# Side chain by side chain: a minibinder for a bacterial AMP-binding enzyme

The target is a putative AMP-binding enzyme from bacteria, and the sequence here may be just one of its domains.

Target: MQQRRGDLAVMHPDGYIEVRDRMKDIIITNGENVSSIEVEQCLYRHEAVLECAVIAVPHAKRGEVPKAFVTLKENAQVTEQELIQFCRHQIAAFKCPTTIEFTTLPKTSTGKIQKYLLREKEWIGFEKRIYGG

The starting design is a helical minibinder of 79 residues.

Starting binder: QEEEIARRILEIMLQYARLQLAARGFSPEEIESSPEARELIAEMERAFRRLRERGRLNAAQALDEARFAYLQFMFQRAQ

Modelled complex:
């Protein structure tokens, strides 16, 4: 079996089925596959983080890159750079978020985080930038 | 109005493909002419047609389909 780059090819001998099941969780940065779940798990280890969501956002040179959206616990304080450095001590540098936005996260009436709304917002801006519109 | 939206959705998917090819080091000329790039563009057009036939033309679903088509394209080429 020919090994492809990234966790996706190595972790998935039947490849195709696993890729379909996890495509929303995959970030393709500079030709490498990054699990948004792995990055989220890393961020959740930080004591300041109440909730987070990690998505792919467009990047002119790397295709797409991880961006984290983080809600901090009440009275917690941490900077974007501190959280990025926290992740760098735990996972490979190319997997770490390039940016972190501190915000409340969009949720359903049942409390589930709606990552598709974050993706839609970030990628609609990409379309307008590309077409000049 | 639906045709304009459809055209813009297809362009998003094609620009996603071009962005990923550039990130892999393809030059603008290679993106326009190489057999690999043309095959990826054709896969994006097929993915767009399937998405359009289902009546689900929005940017988030189009990007999900483009990402899946690209991952599958890369997986097939690694075989």
């Amino acid at each position: 079996m020919q090994q492809r780059r990234g966790d996706l090819a190595v972790m998935h001998p039947d490849g195709y089925i696993e890729v379909r099941d996890r495509m929303k969780d995959i970030i393709i940065t500079n030709g490498e596959n990054v699990s948004s779940i792995e990055v989220e798990q890393c961020l959740y280890r930080h004591e300041a983080v109440l909730e987070c969501a990690v998505i792919a956002v467009p990047h002119a040179k790397r295709g797409e890159v991880p961006k984290a959206f983080v809600t901090l616990k009440e009275n917690a304080q941490v900077t974007e750079q501190e959280l990025i450095q926290f992740c760098r001590h735990q996972i490979a540098a190319f997997k770490c978020p390039t940016t972190i936005e501190f915000t409340t996260l969009p949720k359903t009436s049942t409390g589930k985080i709606q990552k598709y709304l974050l993706r839609e917002k970030e990628w609609i801006g990409f379309e307008k930038r590309i077409y000049g519109g | 109005q639906e045709e304009e939206i459809a055209r813009r959705i297809l362009e998003i998917m094609l620009q996603y493909a071009r962005l990923q090819l550039a990130a892999r080091g393809f030059s603008p000329e290679e993106i326009e002419s190489s057999p690999e790039a043309r095959e990826l563009i054709a896969e994006m057009e097929r993915a767009f047609r399937r998405l359009r036939e289902r009546g689900r033309l929005n940017a988030a679903q189009a990007l999900d389909e483009a990402r899946f088509a690209y991952l599958q394209f890369m997986f097939q080429r690694a075989q």

The site takes in a helical stretch of the target around R20, a strand carrying I26 and I28, the segment from A56 to E64, and the region from Y116 to Y131. The binder faces it with helices 1 and 4.

Every structure and binding effect described here is computed, and none is measured. Each candidate is made from the template, meaning the best design so far, and compared with it.

## Candidate 1: A78V

Following A78V, predicted binding is essentially unaltered. Position 78 lies at the end of the binder's helix 4, where neither alanine nor valine makes lasting contact with the target. Alanine stays.

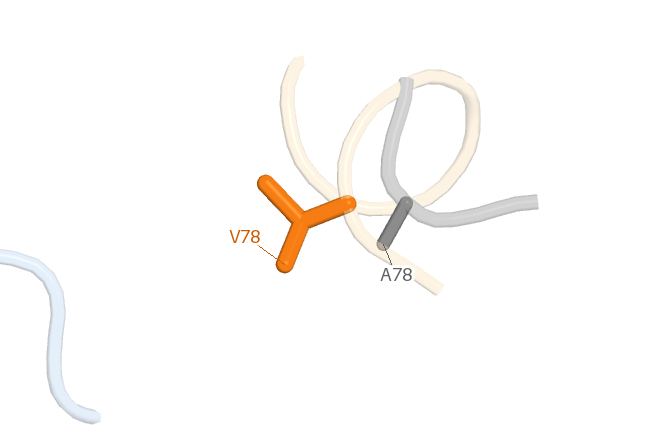
A78V, with the old binder overlaid on the new pose, the old side chain gray and the new one orange; target residues, blue in these close-ups, are too distant to appear. The close-ups each come from a single predicted structure, whose polar contacts are dashed; the text goes by what most predictions agree on, which may be fewer bonds.

## Candidate 2: L19F

L19F: no real change in predicted binding. On helix 1, leucine rests against the target's A60, G63 and F126. Phenylalanine keeps these and reaches P58 and H59 too, while the binder's Q20 picks up target G63. The extra contact brings no clear benefit, and leucine stays.

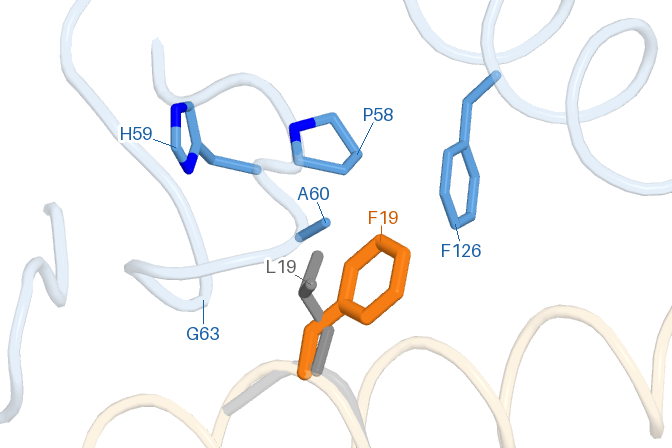
L19F beside target P58, H59, A60, G63 and F126, with the old binder overlaid on the new pose.

## Candidate 3: R67L

Once R67L is in the sequence, affinity is expected to be lower. This helix 4 arginine hydrogen-bonds to the backbone of target I26 and forms a salt bridge with target E64. Leucine can do neither, which probably explains why the candidate has no reliable pose. The template keeps R67.

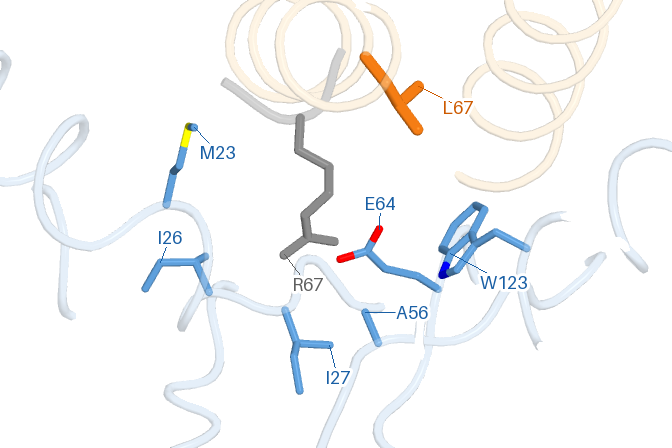
R67L overlaid on the template's pose, near target I26, E64 and W123.

## Candidate 4: L63F

Following L63F, modelled binding stays about level. Leucine on helix 4 lies against the target's W123, and phenylalanine holds that contact while adding target A56. Either hydrophobic side chain seems to suit the tryptophan's broad ring. The edit is not kept.

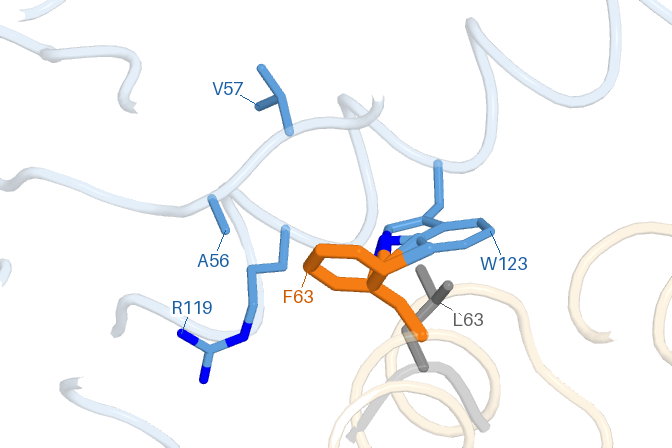
L63F with target A56, V57, R119 and W123.

## Candidate 5: A23Y

A23Y: a worse binder, by prediction. The small alanine on helix 1 sits against the target's R62. With tyrosine the model cannot place the binder confidently, perhaps because there is too little room for a ring. Alanine remains.

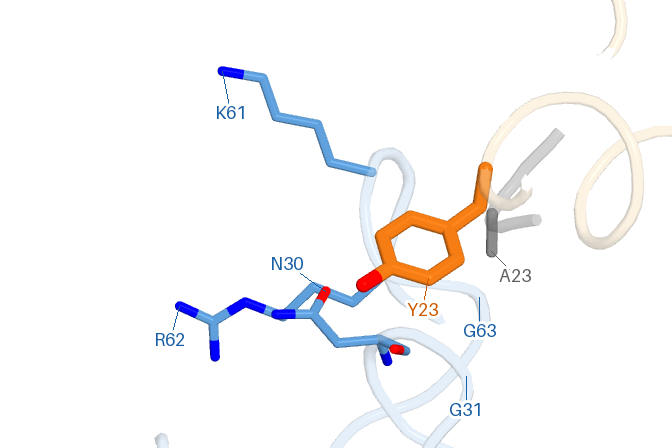
A23Y near target N30, K61, R62 and G63.

## Candidate 6: Q20Y

With Q20Y in place, predicted affinity falls. The helix 1 glutamine lies against the target's I28, and the tyrosine version finds no dependable pose. A slim, flexible side chain may fit beside this strand where a rigid ring does not. The template is unchanged.

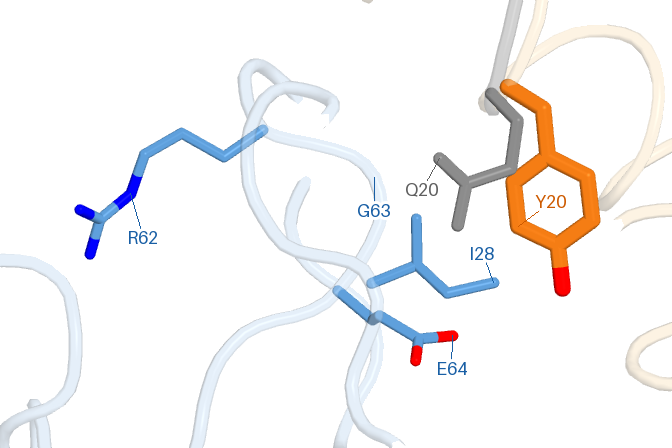
Q20Y overlaid on the template's pose, near target I28, R62, G63 and E64.

## Candidate 7: Q15G

Following Q15G, predicted binding is greatly enhanced. Glutamine on helix 1 presses against the target's F126, I130 and Y131, whereas glycine only grazes F126, E127 and I130. The binder's R18 now meets target Y131.

Glycine usually costs a helix some stability, and the contacts alone do not explain so large a gain. Possibly removing the side chain lets the helices settle together more comfortably. This candidate becomes the template.

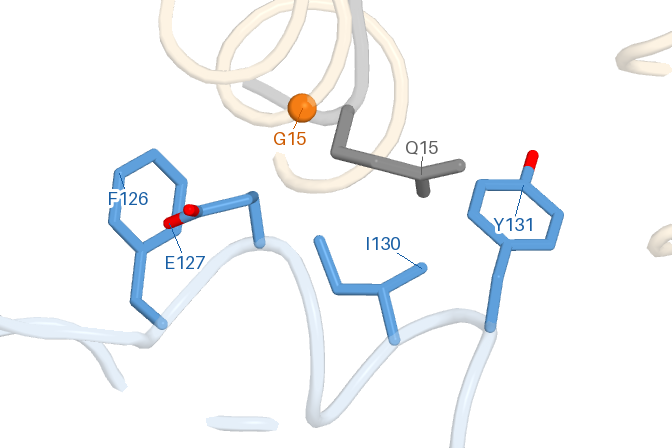
Q15G facing target F126, E127, I130 and Y131.

## Candidate 8: L19Y

L19Y: a far worse binder in the model. Leucine now nestles among the target's G63, W123, F126 and I130, and tyrosine leaves the pose uncertain. Phenylalanine was tolerated here, so the added hydroxyl may be hard to bury among these nonpolar groups. That test preceded Q15G, however, so the space may also have tightened. Leucine stays.

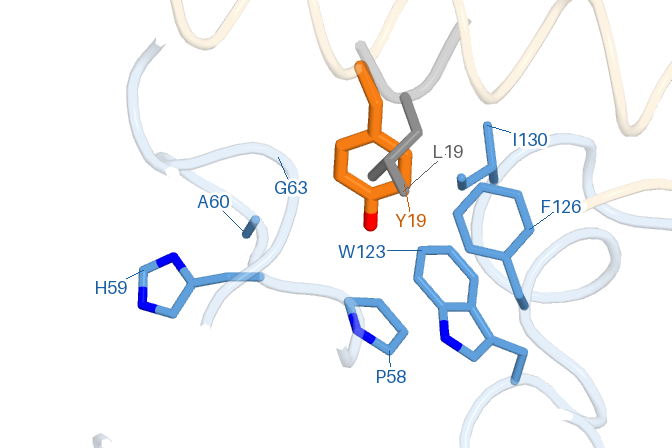
L19Y among target P58, G63, W123, F126 and I130.

## Candidate 9: E65D

Once E65D is in the sequence, expected affinity is about the same. Both acids form a salt bridge from helix 4 to the target's R20, so the pairing apparently tolerates a shorter side chain. The template keeps glutamate.

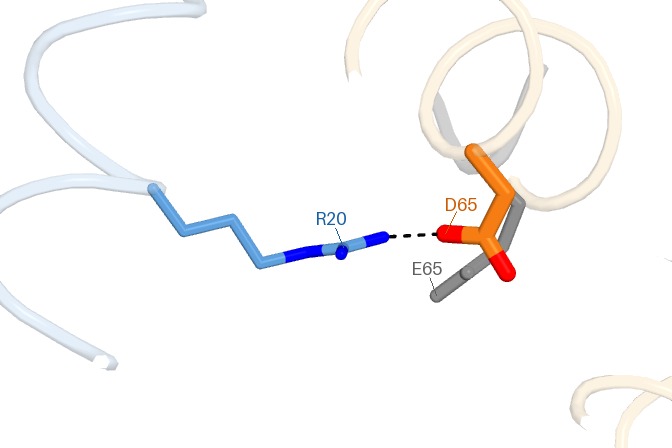
E65D beside target R20.

## Candidate 10: R18L

Following R18L, computed binding is reduced. Arginine on helix 1 lies against the target's Y131, while leucine touches I130 instead. Over on helix 4, the binder's F68 loses target V19. Arginine's length and charge may suit this spot better than a compact hydrophobic group, and it is retained.

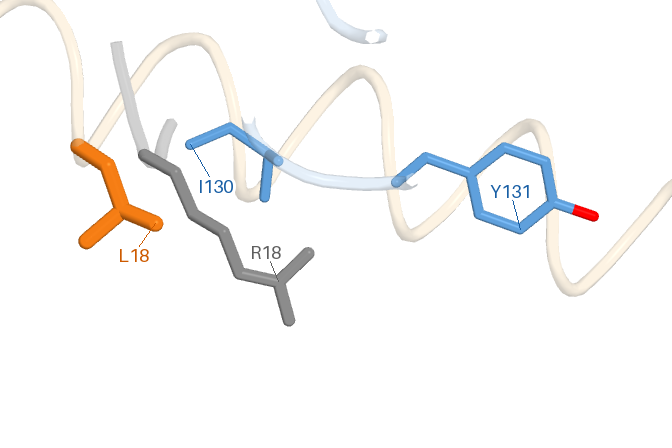
R18L with target I130 and Y131.

## Candidate 11: A60D

A60D: a better binder, as predicted. In the template, this helix 4 alanine has no persistent partner. Aspartate rests against the target's Y116 and R119 and forms a salt bridge with the latter, a plausible source of the gain.

The pose also shifts. The binder's R18 trades target Y131 for a salt bridge with E127, its I12 trades target F126 for I124, and its Q20 gains a hydrogen bond to the backbone of target I28. Binder R67 loses one to the backbone of target M23. A60D joins Q15G in the template.

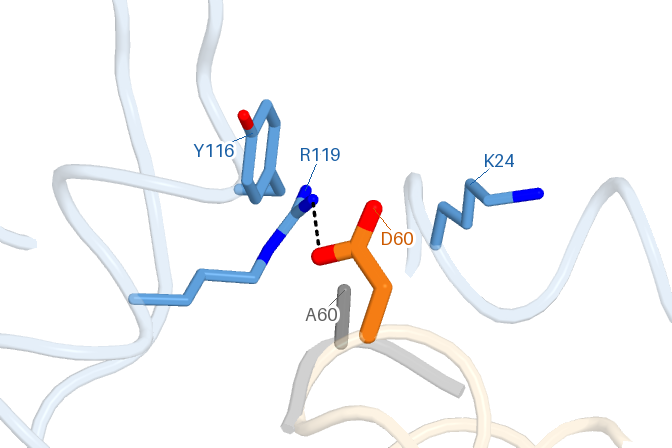
A60D near target K24, Y116 and R119, with the old binder overlaid on the new pose.

## Candidate 12: L63E

With L63E, affinity is predicted to be much lower. Leucine contacts the target's R119 and W123, but glutamate keeps only W123. The pose moves, and the binder's A59 loses target E120. Since leucine and phenylalanine both serve here, the likely problem is a charge placed against the tryptophan. The edit is dropped.

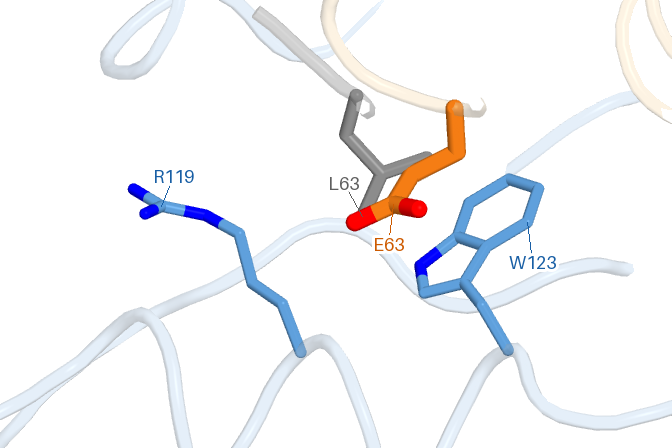
L63E beside target R119 and W123.

## Candidate 13: F68K

Following F68K, modelled binding is largely unaltered. Phenylalanine on helix 4 covers the target's R20 and M23, while lysine touches V19. The binder's F75 gains target M11, and its E65 loses the salt bridge to target R20. These changes may offset each other, and a ring seems optional here. F68 stays.

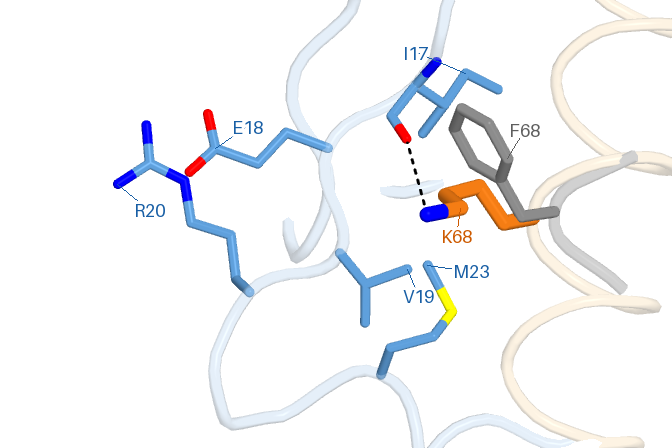
F68K near target V19, R20 and M23.

## Candidate 14: A59V

A59V: a better binder by prediction. Alanine on helix 4 reaches only the target's E120, whereas valine also meets R119 and I124. Its branched side chain probably fills spare room against the isoleucine and the nonpolar stems of the charged residues. A59V enters the template alongside Q15G and A60D.

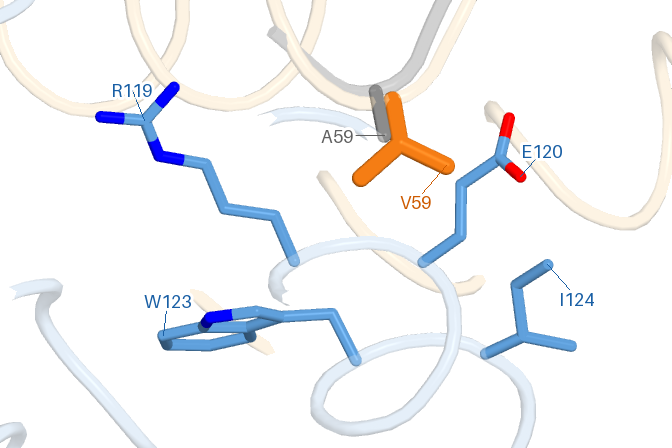
A59V with target R119, E120, W123 and I124.

## Candidate 15: R67E

Once R67E is in the sequence, expected affinity is far lower. Arginine bonds to the target's I26 backbone, leans on I28 and pairs with E64. Glutamate yields no trustworthy pose. Like leucine, it cannot supply arginine's polar bonds, and it would also set a negative charge near target E64. R67 stays.

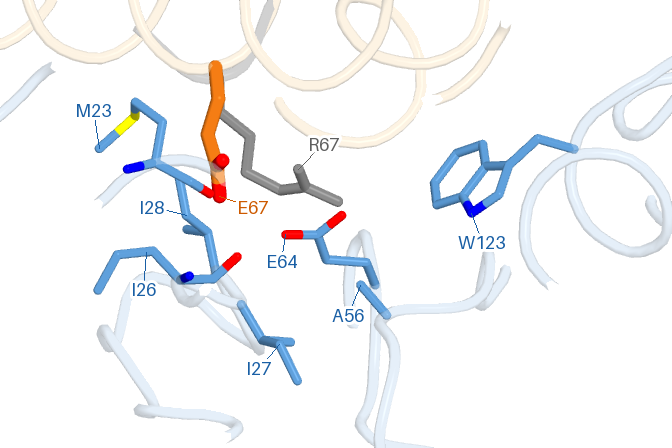
R67E overlaid on the template's pose, near target I26, I28 and E64.

## Candidate 16: F68E

Following F68E, predicted binding is sharply reduced. Phenylalanine lies across the target's V19, R20 and M23, and with glutamate no convincing pose emerges. Lysine was tolerated on the previous template, so losing the ring is probably not the whole story. A shorter, acidic side chain may cover this patch poorly or repel the binder's own D64 and E65. The edit is discarded.

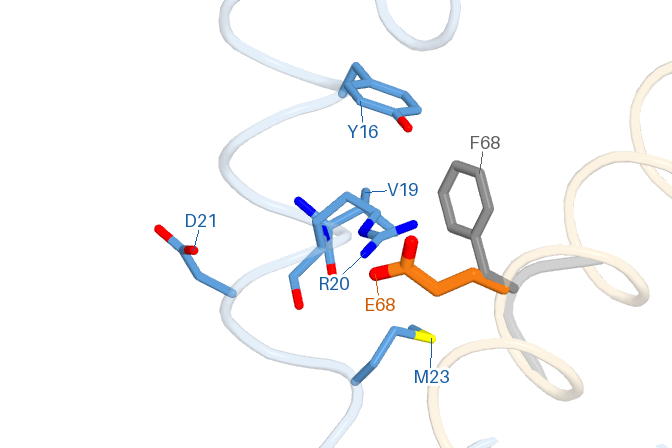
F68E overlaid on the template's pose, near target V19, R20 and M23.

## Candidate 17: A23S

A23S: no appreciable change in computed binding. Serine touches the target's R62 just as alanine does. Together with the tyrosine result, this suggests that small size matters more here than polarity. Alanine is kept.

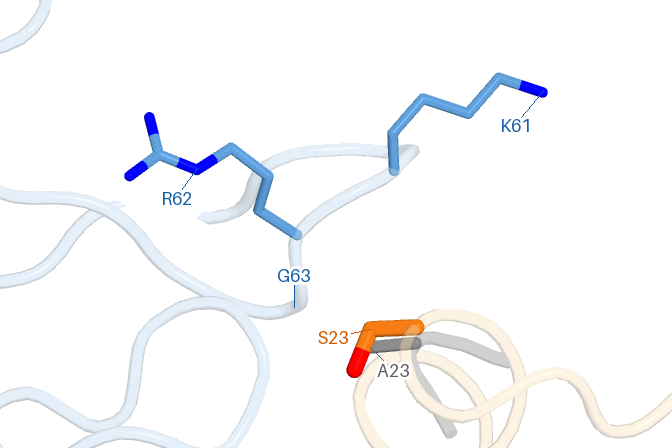
A23S beside target K61, R62 and G63.

## Candidate 18: V59H

With V59H, modelled affinity is much lower. Histidine gives up valine's contacts with the target's R119, E120 and I124, and instead touches and hydrogen-bonds to E127.

The pose shifts. The binder's I12 leaves target W123 and I124 for E127 and Y131, its R8 meets target Y131, and its R18 loses the salt bridge to target E127. The polar ring seems too bulky for a space that accepts alanine and favors valine. V59 stays.

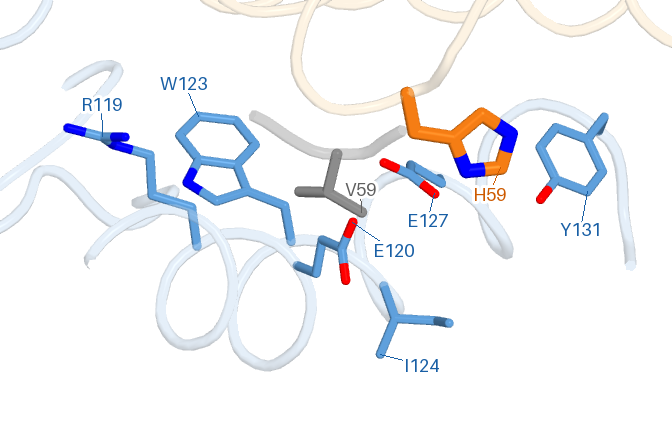
V59H with target R119, E120, I124 and E127.

## Candidate 19: R67F

Following R67F, predicted binding is greatly reduced, and the pose is unresolved. Phenylalanine could in principle replace arginine's contact with target I28, but not its bonds to the I26 backbone and E64. All the replacements tried here lack those abilities, which likely explains their shared decline. The template keeps arginine.

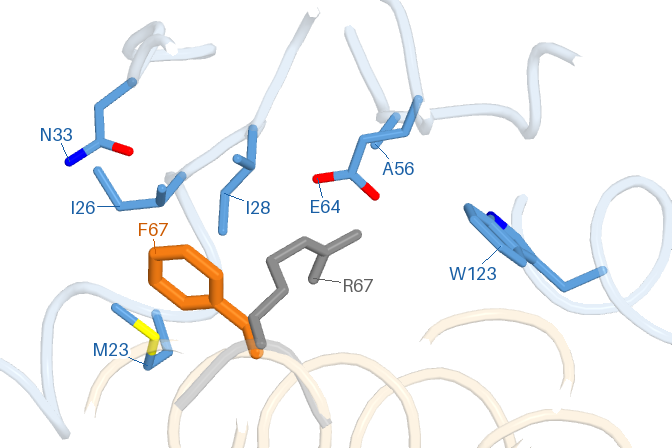
R67F overlaid on the template's pose, near target I26, I28 and E64.

## What this target wants

The best design carries Q15G + A59V + A60D. It is predicted to bind far better than the starting design, with a confidently modelled interface.

Final binder: QEEEIARRILEIMLGYARLQLAARGFSPEEIESSPEARELIAEMERAFRRLRERGRLNVDQALDEARFAYLQFMFQRAQ

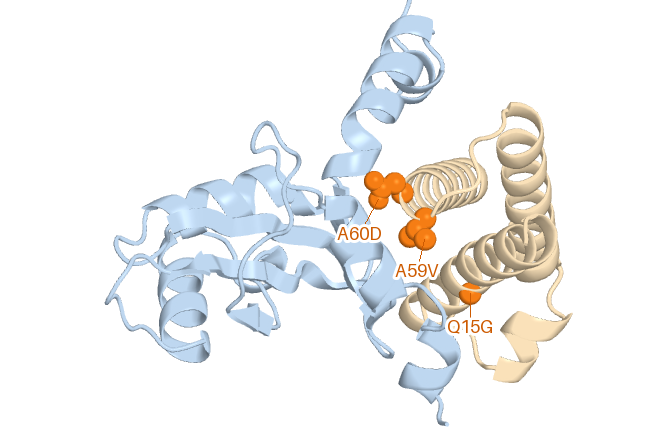
The final complex, with the target pale blue, the binder pale orange and the side chains that differ from the start shown as orange spheres.

On helix 4, the predictions favor arginine at 67, bridging the target's I26 backbone and E64. They favor a compact hydrophobic residue at 59 against target I124, aspartate at 60 opposite target R119, and leucine or phenylalanine at 63 on target W123. Binder position 65 accepts either acid, and 68 accepts phenylalanine or lysine.

On helix 1, they favor glycine over glutamine at 15, arginine at 18 near target E127, and leucine at 19 against target W123 and F126. Glutamine suits 20, beside target I28, and 23 should stay small. The binder's I12, Y16, Y70 and L71 also sit in the interface but are untested.

The predictions argue against tyrosine at binder positions 19, 20 and 23, leucine at 18, histidine at 59, glutamate at 63 or 68, and giving up the arginine at 67.